# Substitutions in a minibinder against a pentapeptide repeat protein

The target is a pentapeptide repeat-containing protein from Achromobacter.

Target sequence: MITLRYQTGELFTVNLNSLIGANFRNANFHRIIFDEMNLRDADFSGAILRNAGFVGAEISGAKMQDASLMNAYFMGAKMLGAKLNNAILVGADFTGADLTGATCFNANARFSCFHRAKIVGADMRVENAEQAQWVDATYDAKTLWPMGFDPEKYGAIQI

Starting binder, the first template: MGKELAENGNGEEVSYEKFLGLIRENRGKEIEAVLASNDGKRYVYAKIDDKVYRADLKEFPASEEAAEDIVEFLKEYGAKASIDPSYDAKIV

Structure prediction before any mutation:
């Protein structure tokens, strides 16, 4: 069994030996703490994850399509190939996160932060990219950007 | 008490976008923050390096839950954050 904690101090025990590949579709995890946990390939599609913590978490391959991630914390998270299409990322913090190969098509990135994030090969065709922060984010020729968005104007670095 | 920080008209008013940038850029410094209502508006105030900033919370839902979410967000960046008794979460 694994015990999860909310920022309120409330506990939630899941009858699982591992969170890898866990089915959390449509779960209400408002303010849950997953910091430093291994959630590789976990399915959060449609989940409520407002103010959820994923600081330093391993979430590569996680499915987060249509999730509500307003104010979520992804600082330093490993998110290789994570799927965030149509997610609400308003105010989410990806500082130093590794989003290599992640997909964020049609996600709402208003007020989000990608400072020092690695977005090599990512689909970053997000909404409101001009209202997000990109200083020292690293991207390559495979990274997809919204029409008319100039990432270097916002401090991103092509590698 | 947080009333000095949240006095009507205190601080430079900035967009919420810029306010967040200031909080994130100054992570690790002593930051005092408070949510308060003045002149029929919901504000967040922050004191950073003896300078005060404020931002209108009009883009956030008019609810106590949304206010608590903002407080917890600010605490994640190390701020001493609170909600002033004047705060009226129902102001749209």
């Amino acid at each position: 069994m694994i015990t999860l904690r909310y920022q309120t101090g409330e506990l939630f025990t899941v009858n699982l030996n591992s969170l890898i590949g866990a089915n959390f579709r449509n779960a209400n995890f408002h303010r849950i703490i997953f910091d430093e946990m291994n959630l590789r390939d976990a399915d959060f599609s449609g989940a409520i994850l407002r103010n959820a913590g994923f600081v330093g978490a391993e979430i590569s391959g996680a499915k987060m399509q249509d999730a509500s991630l307003m104010n979520a914390y992804f600082m330093g998270a490993k998110m290789l190939g994570a799927k965030l299409n149509n997610a609400i990322l308003v105010g989410a913090d990806f500082t130093g996160a590794d989003l290599t190969g992640a997909t964020c098509f049609n996600a709402n990135a208003r007020f989000s932060c990608f400072h020092r994030a690695k977005i090599v090969g990512a689909d970053m065709r997000v909404e409101n990219a001009e209202q997000a922060q990109w200083v020292d984010a690293t991207y390559d020729a495979k990274t997809l950007w919204p029409m008319g968005f100039d990432p270097e104007k916002y401090g991103a670095i092509q590698i | 008490m947080g009333k000095e920080l949240a006095e009507n008209g205190n601080g430079e008013e900035v967009s919420y976008e810029k306010f967040l940038g200031l909080i994130r850029e100054n992570r690790g410094k002593e930051i005092e923050a408070v949510l308060a209502s003045n002149d029929g508006k919901r504000y967040v105030y922050a004191k950073i390096d003896d300078k005060v900033y404020r931002a209108d919370l009009k883009e956030f839902p008019a609810s106590e839950e949304a206010a608590e979410d903002i407080v917890e967000f600010l605490k994640e960046y190390g701020a001493k954050a609170s909600i002033d008794p004047s705060y009226d979460a129902k102001i749209v």

All structures and binding effects described here are computed predictions, not measurements.

## 1. F73G

F73G, in helix 3 of the binder, is expected to hurt. The template's phenylalanine rests against target N71 and Y73, whereas the mutant cannot be placed reliably on the target. Glycine removes the side chain and tends to loosen helices, and either effect could account for the loss. The template keeps F73.

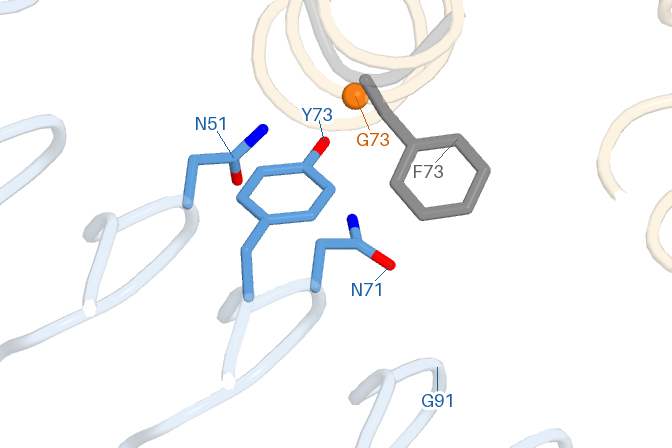
F73G near target N51, N71, Y73 and G91, with the old side chain in gray, the new residue in orange and the target's residues in blue. Only one of the repeated predictions is pictured each time, with dashes for its possible hydrogen bonds; the text counts only contacts that most of the models share.

## 2. E17Q

In helix 2, E17Q is expected to make little difference. Glutamate and glutamine are similar in shape, and both lie against target F111 and Q131. The negative charge therefore seems to matter little here, and the template is unchanged.

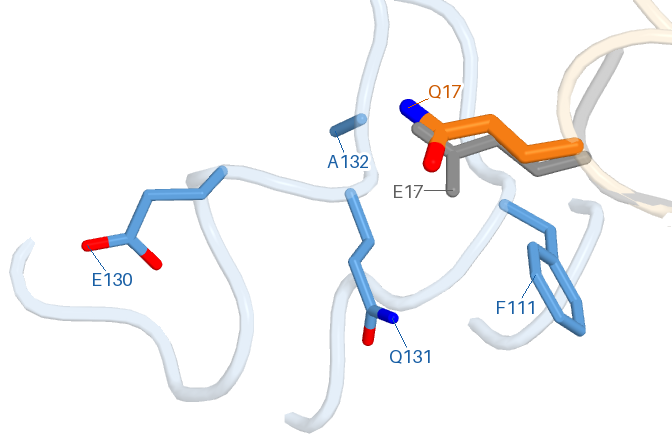
E17Q beside target F111, E130, Q131 and A132.

## 3. E17Y

At the same position, E17Y is expected to neither help nor hurt. Tyrosine keeps the contacts with target F111 and Q131 and reaches on to A132 and Q133. Touching more of the target is evidently not enough, so E17 stays.

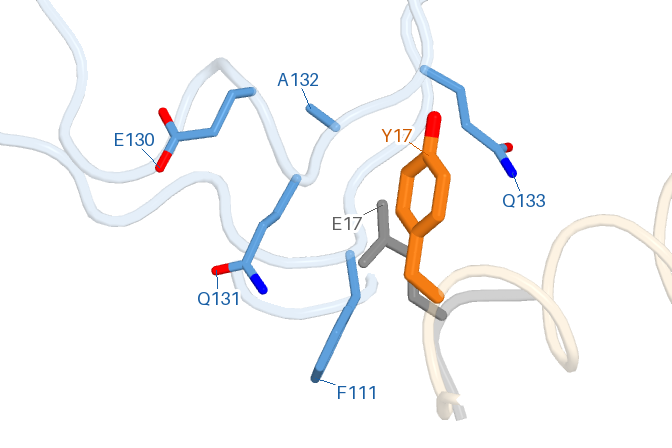
E17Y with target F111 and the stretch from E130 to Q133.

## 4. Y16K

The helix 2 substitution Y16K is expected to hurt. Binder Y16 leans on target F111, and with lysine there is no dependable model of the complex. A flexible, charged side chain is probably a poorer partner for that phenyl ring than another aromatic ring is. Y16 is retained.

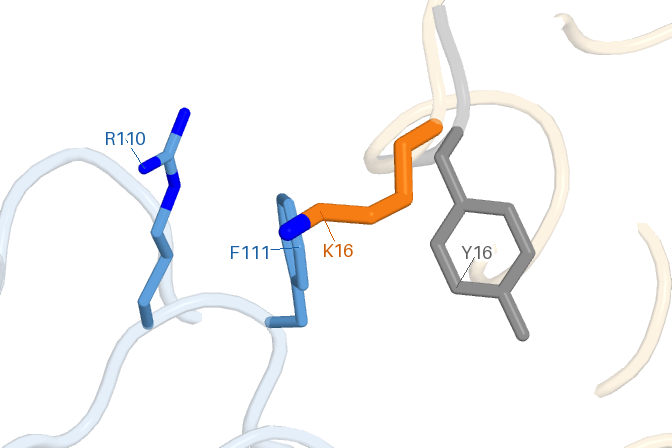
Y16K, laid onto the template's pose, near target R110 and F111.

## 5. R24M

Binding is expected to suffer with R24M, further along helix 2. The arginine forms a salt bridge with target D93, donates hydrogen bonds to the backbone of target G91 and F111, and touches C113. Methionine is also long, but offers neither the charge nor the donors. That may be why this mutant has no convincing bound arrangement, and it is set aside.

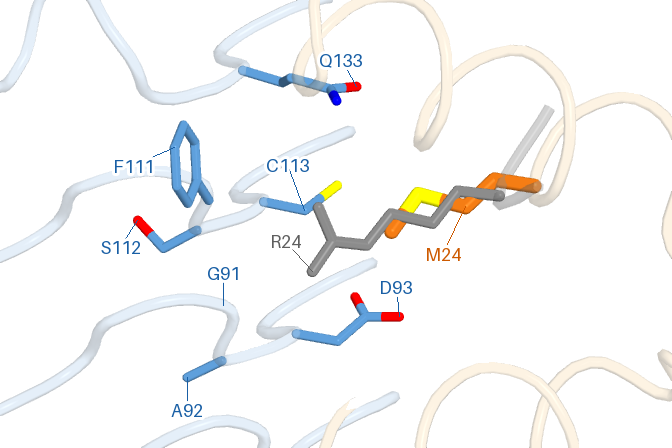
R24M among target G91, D93, F111 and C113.

## 6. R24H

R24H is expected to hurt as well, and its placement on the target is uncertain. Histidine can form hydrogen bonds, but it is shorter than arginine and mostly neutral. Together, the two mutants suggest that engaging target D93 and the nearby backbone takes reach combined with charged donor groups. The template keeps R24.

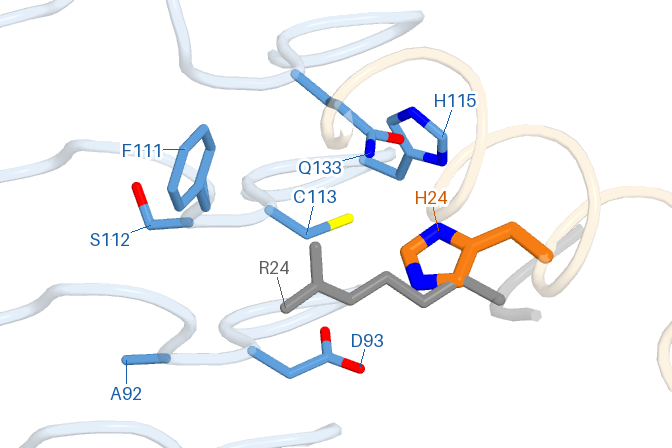
R24H near target D93, F111, C113 and H115.

## 7. E76F

In helix 3, E76F is expected to help. The glutamate lies against target Y73, while phenylalanine covers both Y73 and M75. An aromatic ring and a thioether make a largely nonpolar patch, which plausibly suits a ring better than a carboxylate. The gain comes even though binder R24 loses its hydrogen bond to the backbone of target F111. This mutant becomes the template.

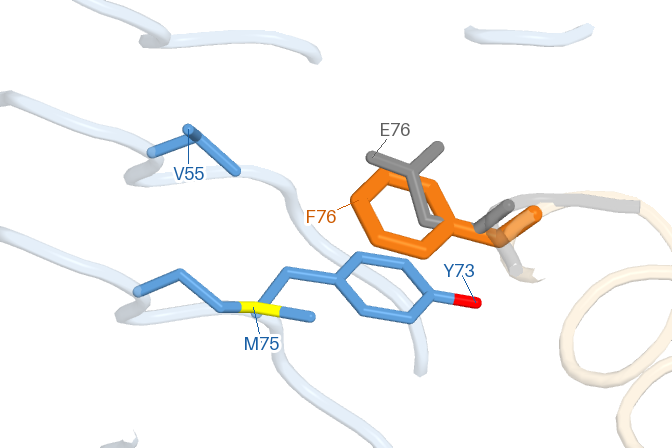
E76F facing target V55, Y73 and M75.

## 8. F76I

F76I is expected to hurt the new template. Where phenylalanine spans target Y73 and M75, isoleucine yields no trustworthy complex. Hydrophobicity alone appears insufficient: isoleucine is shorter, lacks a flat face and branches close to the helix backbone. F76 remains.

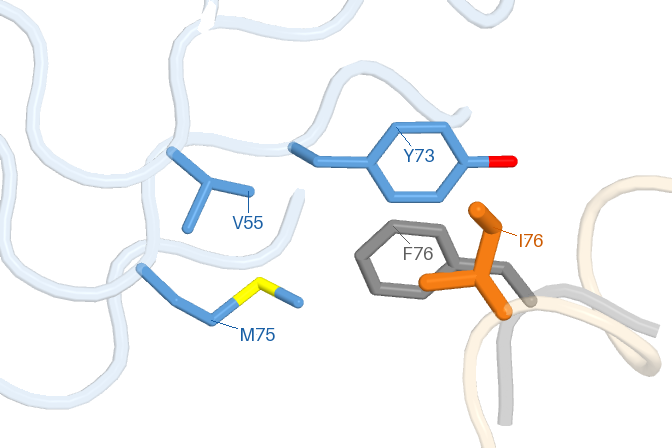
F76I facing target V55, Y73 and M75.

## 9. Y16P and D69E

Together, Y16P in helix 2 and D69E in helix 3 are expected to hurt severely. In the template, binder Y16 meets target F111. Binder D69 forms salt bridges with target R31 and R50, a hydrogen bond with H30 and a backbone hydrogen bond with N51.

The mutant's position is too uncertain for its contacts to be read. Proline removes the aromatic ring and may distort the helix, while glutamate keeps the charge but may push it out of register with its partners. The damage cannot be assigned to either substitution, and neither is kept.

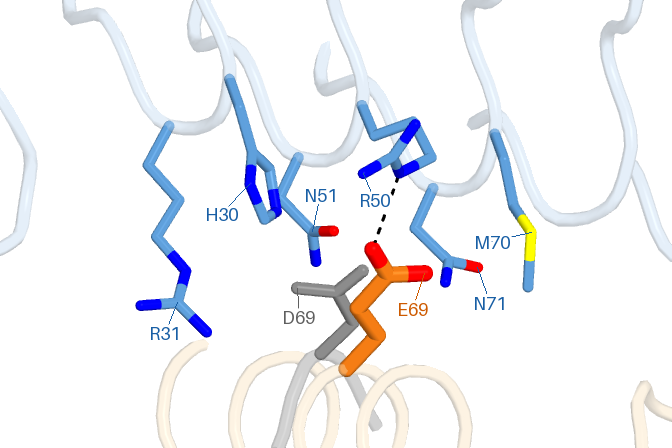
D69E among target H30, R31, R50 and N51.

## 10. L20K and E59P

Pairing L20K in helix 2 with E59P in a binder loop is expected to hurt. Leucine touches target F111, whereas lysine lies against target G91 instead. Proline preserves the glutamate's contact with target F111 but gives up its salt bridge to R110. Binder F73 also loses touch with target Y73. Any of these changes could contribute, and the template stays as it is.

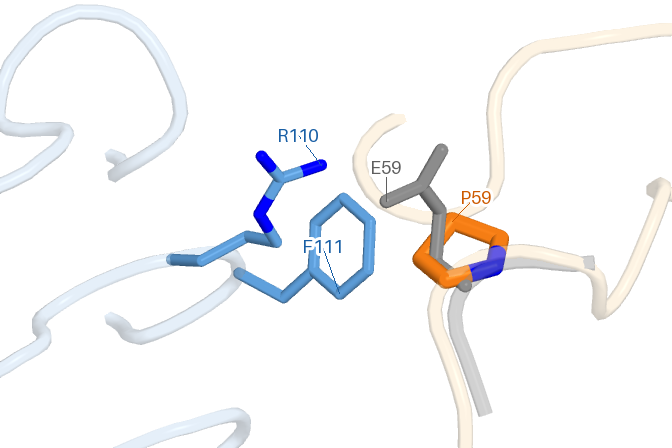
E59P beside target R110 and F111.

## 11. E17L and F76Y

The combination of E17L in helix 2 and F76Y in helix 3 is expected to help. Leucine keeps the contacts with target F111 and Q131 and adds A132 and Q133. Tyrosine covers target Y73 and M75, as phenylalanine does.

Leucine may be a better nonpolar neighbor for target F111, and tyrosine's hydroxyl may suit a partly exposed site. However, E17Y reaches the same target residues without benefit, so the contacts do not settle which substitution matters. Both enter the template.

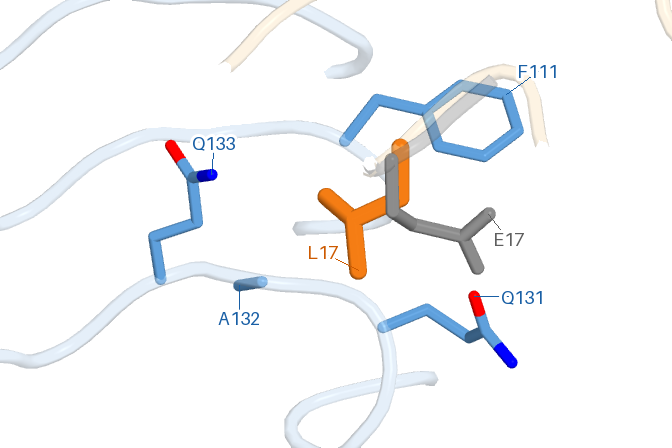
E17L with target F111, Q131, A132 and Q133.

## 12. F73Y

F73Y, in helix 3, is expected to help. The binder's ring still sits against target N71 and Y73, and its new hydroxyl forms a hydrogen bond to the backbone of target G91. Adding a polar anchor without sacrificing packing is a likely reason for the gain. Binder F60 also picks up a contact with target V90. The substitution is carried forward.

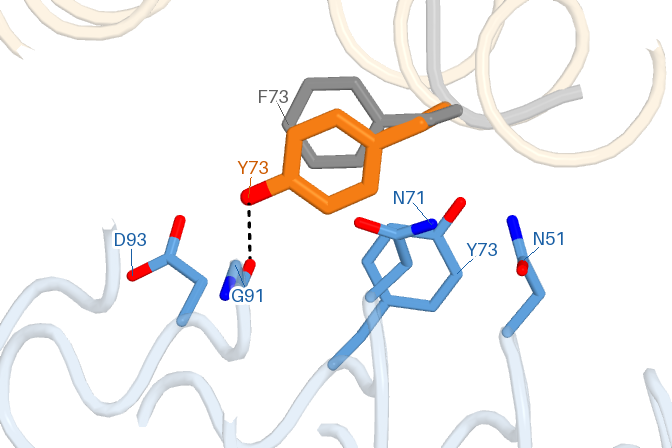
Binder F73Y near target N71, Y73, G91 and D93.

## 13. Y73N

At the same binder position, Y73N is expected to help further. Asparagine stays against target N71, gives up the bond to G91, and forms a hydrogen bond with target Y73 in place of ring packing. Binder Y77 shifts its packing from target M75 to Y73. Binder R24 loses its contact with target C113 and its bond to the F111 backbone, which comes and goes between models.

Since glycine fares worse than phenylalanine while tyrosine and asparagine fare better, this position seems to reward a hydrogen-bonding side chain more than bulk. N73 joins the template.

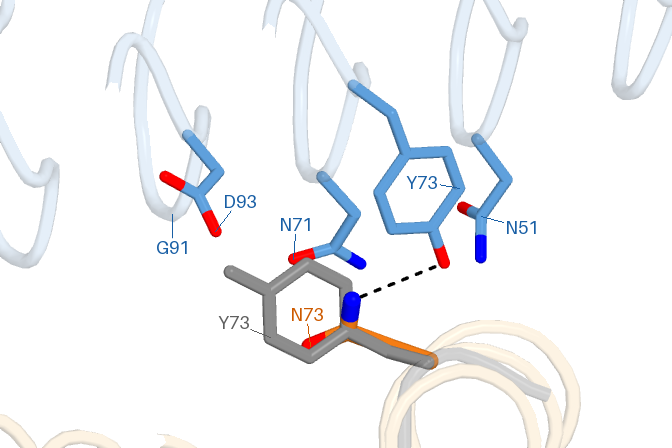
Binder Y73N near target N71, Y73, G91 and D93.

## 14. L17Y

Back in helix 2, L17Y is expected to hurt. Both side chains touch target F111, Q131, A132 and Q133. Elsewhere, binder R24 regains its bond to the backbone of target F111, and binder F60 parts from target V90. These contacts give no clear explanation, though the smaller leucine may simply fit better. L17 stays.

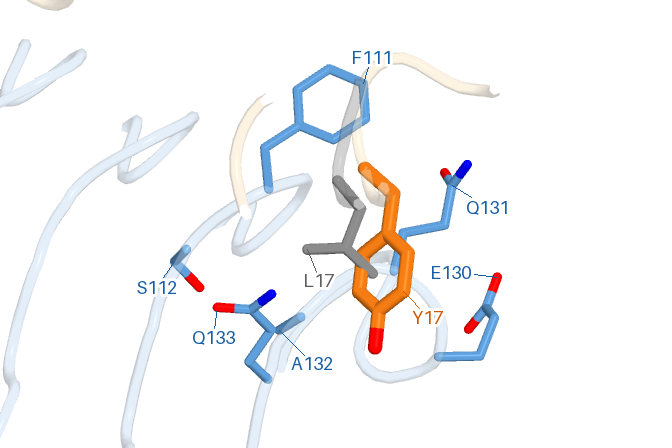
L17Y with target F111, Q131, A132 and Q133.

## 15. F60L

The loop substitution F60L is expected to help. Phenylalanine touches target M70, V90 and F111, while leucine touches only F111. Its neighbors adjust: binder P61 now meets target M70, and binder E59 gains a hydrogen bond to target Q131, losing its packing against R110 but keeping that salt bridge. The smaller side chain may let the whole loop settle more favorably. This mutant becomes the template.

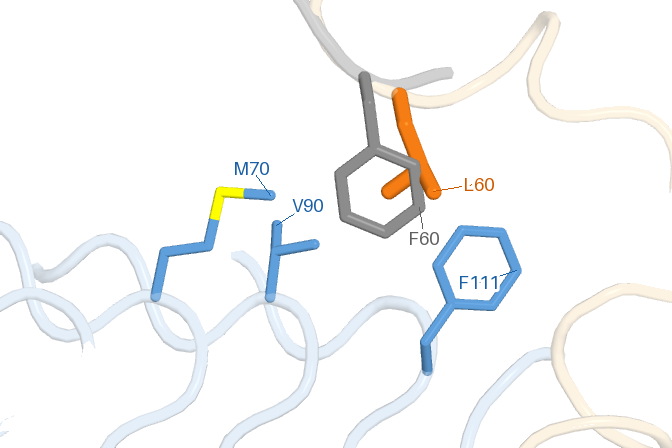
F60L beside target M70, V90 and F111.

## The final design

Mutant 15 is the best design overall. It carries E17L, F60L, F73N and E76Y relative to the start, and is predicted to bind far better, with a confidently modelled interface.

Final sequence: MGKELAENGNGEEVSYLKFLGLIRENRGKEIEAVLASNDGKRYVYAKIDDKVYRADLKELPASEEAAEDIVENLKYYGAKASIDPSYDAKIV

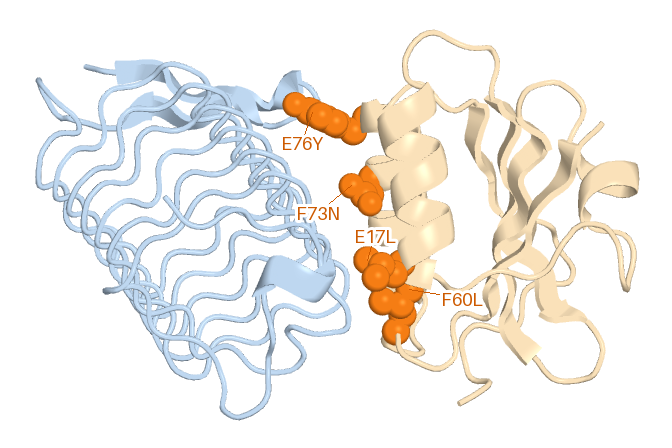
The final complex, with the target in pale blue, the binder in pale orange and the side chains that differ from the start as orange spheres.

## What this target wants from a binder

The predictions favor nonpolar cover for two patches on the target's loops. Around target F111, they favor an aromatic residue at binder position 16, leucine over tyrosine at 17, and leucine over phenylalanine at 60. Over target Y73 and M75, they favor an aromatic ring at binder position 76, with a hydrogen-bonding residue nearby at 73, where asparagine is the best of those tried.

Polar contacts complete the modelled interface. Binder R24 and Y77 engage target D93, binder E59 pairs with target R110, and binder E65 and D69 meet target R50, with D69 also reaching H30 and R31. Of these binder positions, only 24 is varied alone, and there arginine is preferred.

The predictions argue against lysine at binder position 16, methionine or histidine at 24, glycine at 73 and isoleucine at 76. They also disfavor L20K with E59P and, most strongly, Y16P with D69E. Overall, they favor side chains whose shape and polarity match the local surface over those that merely touch more of it.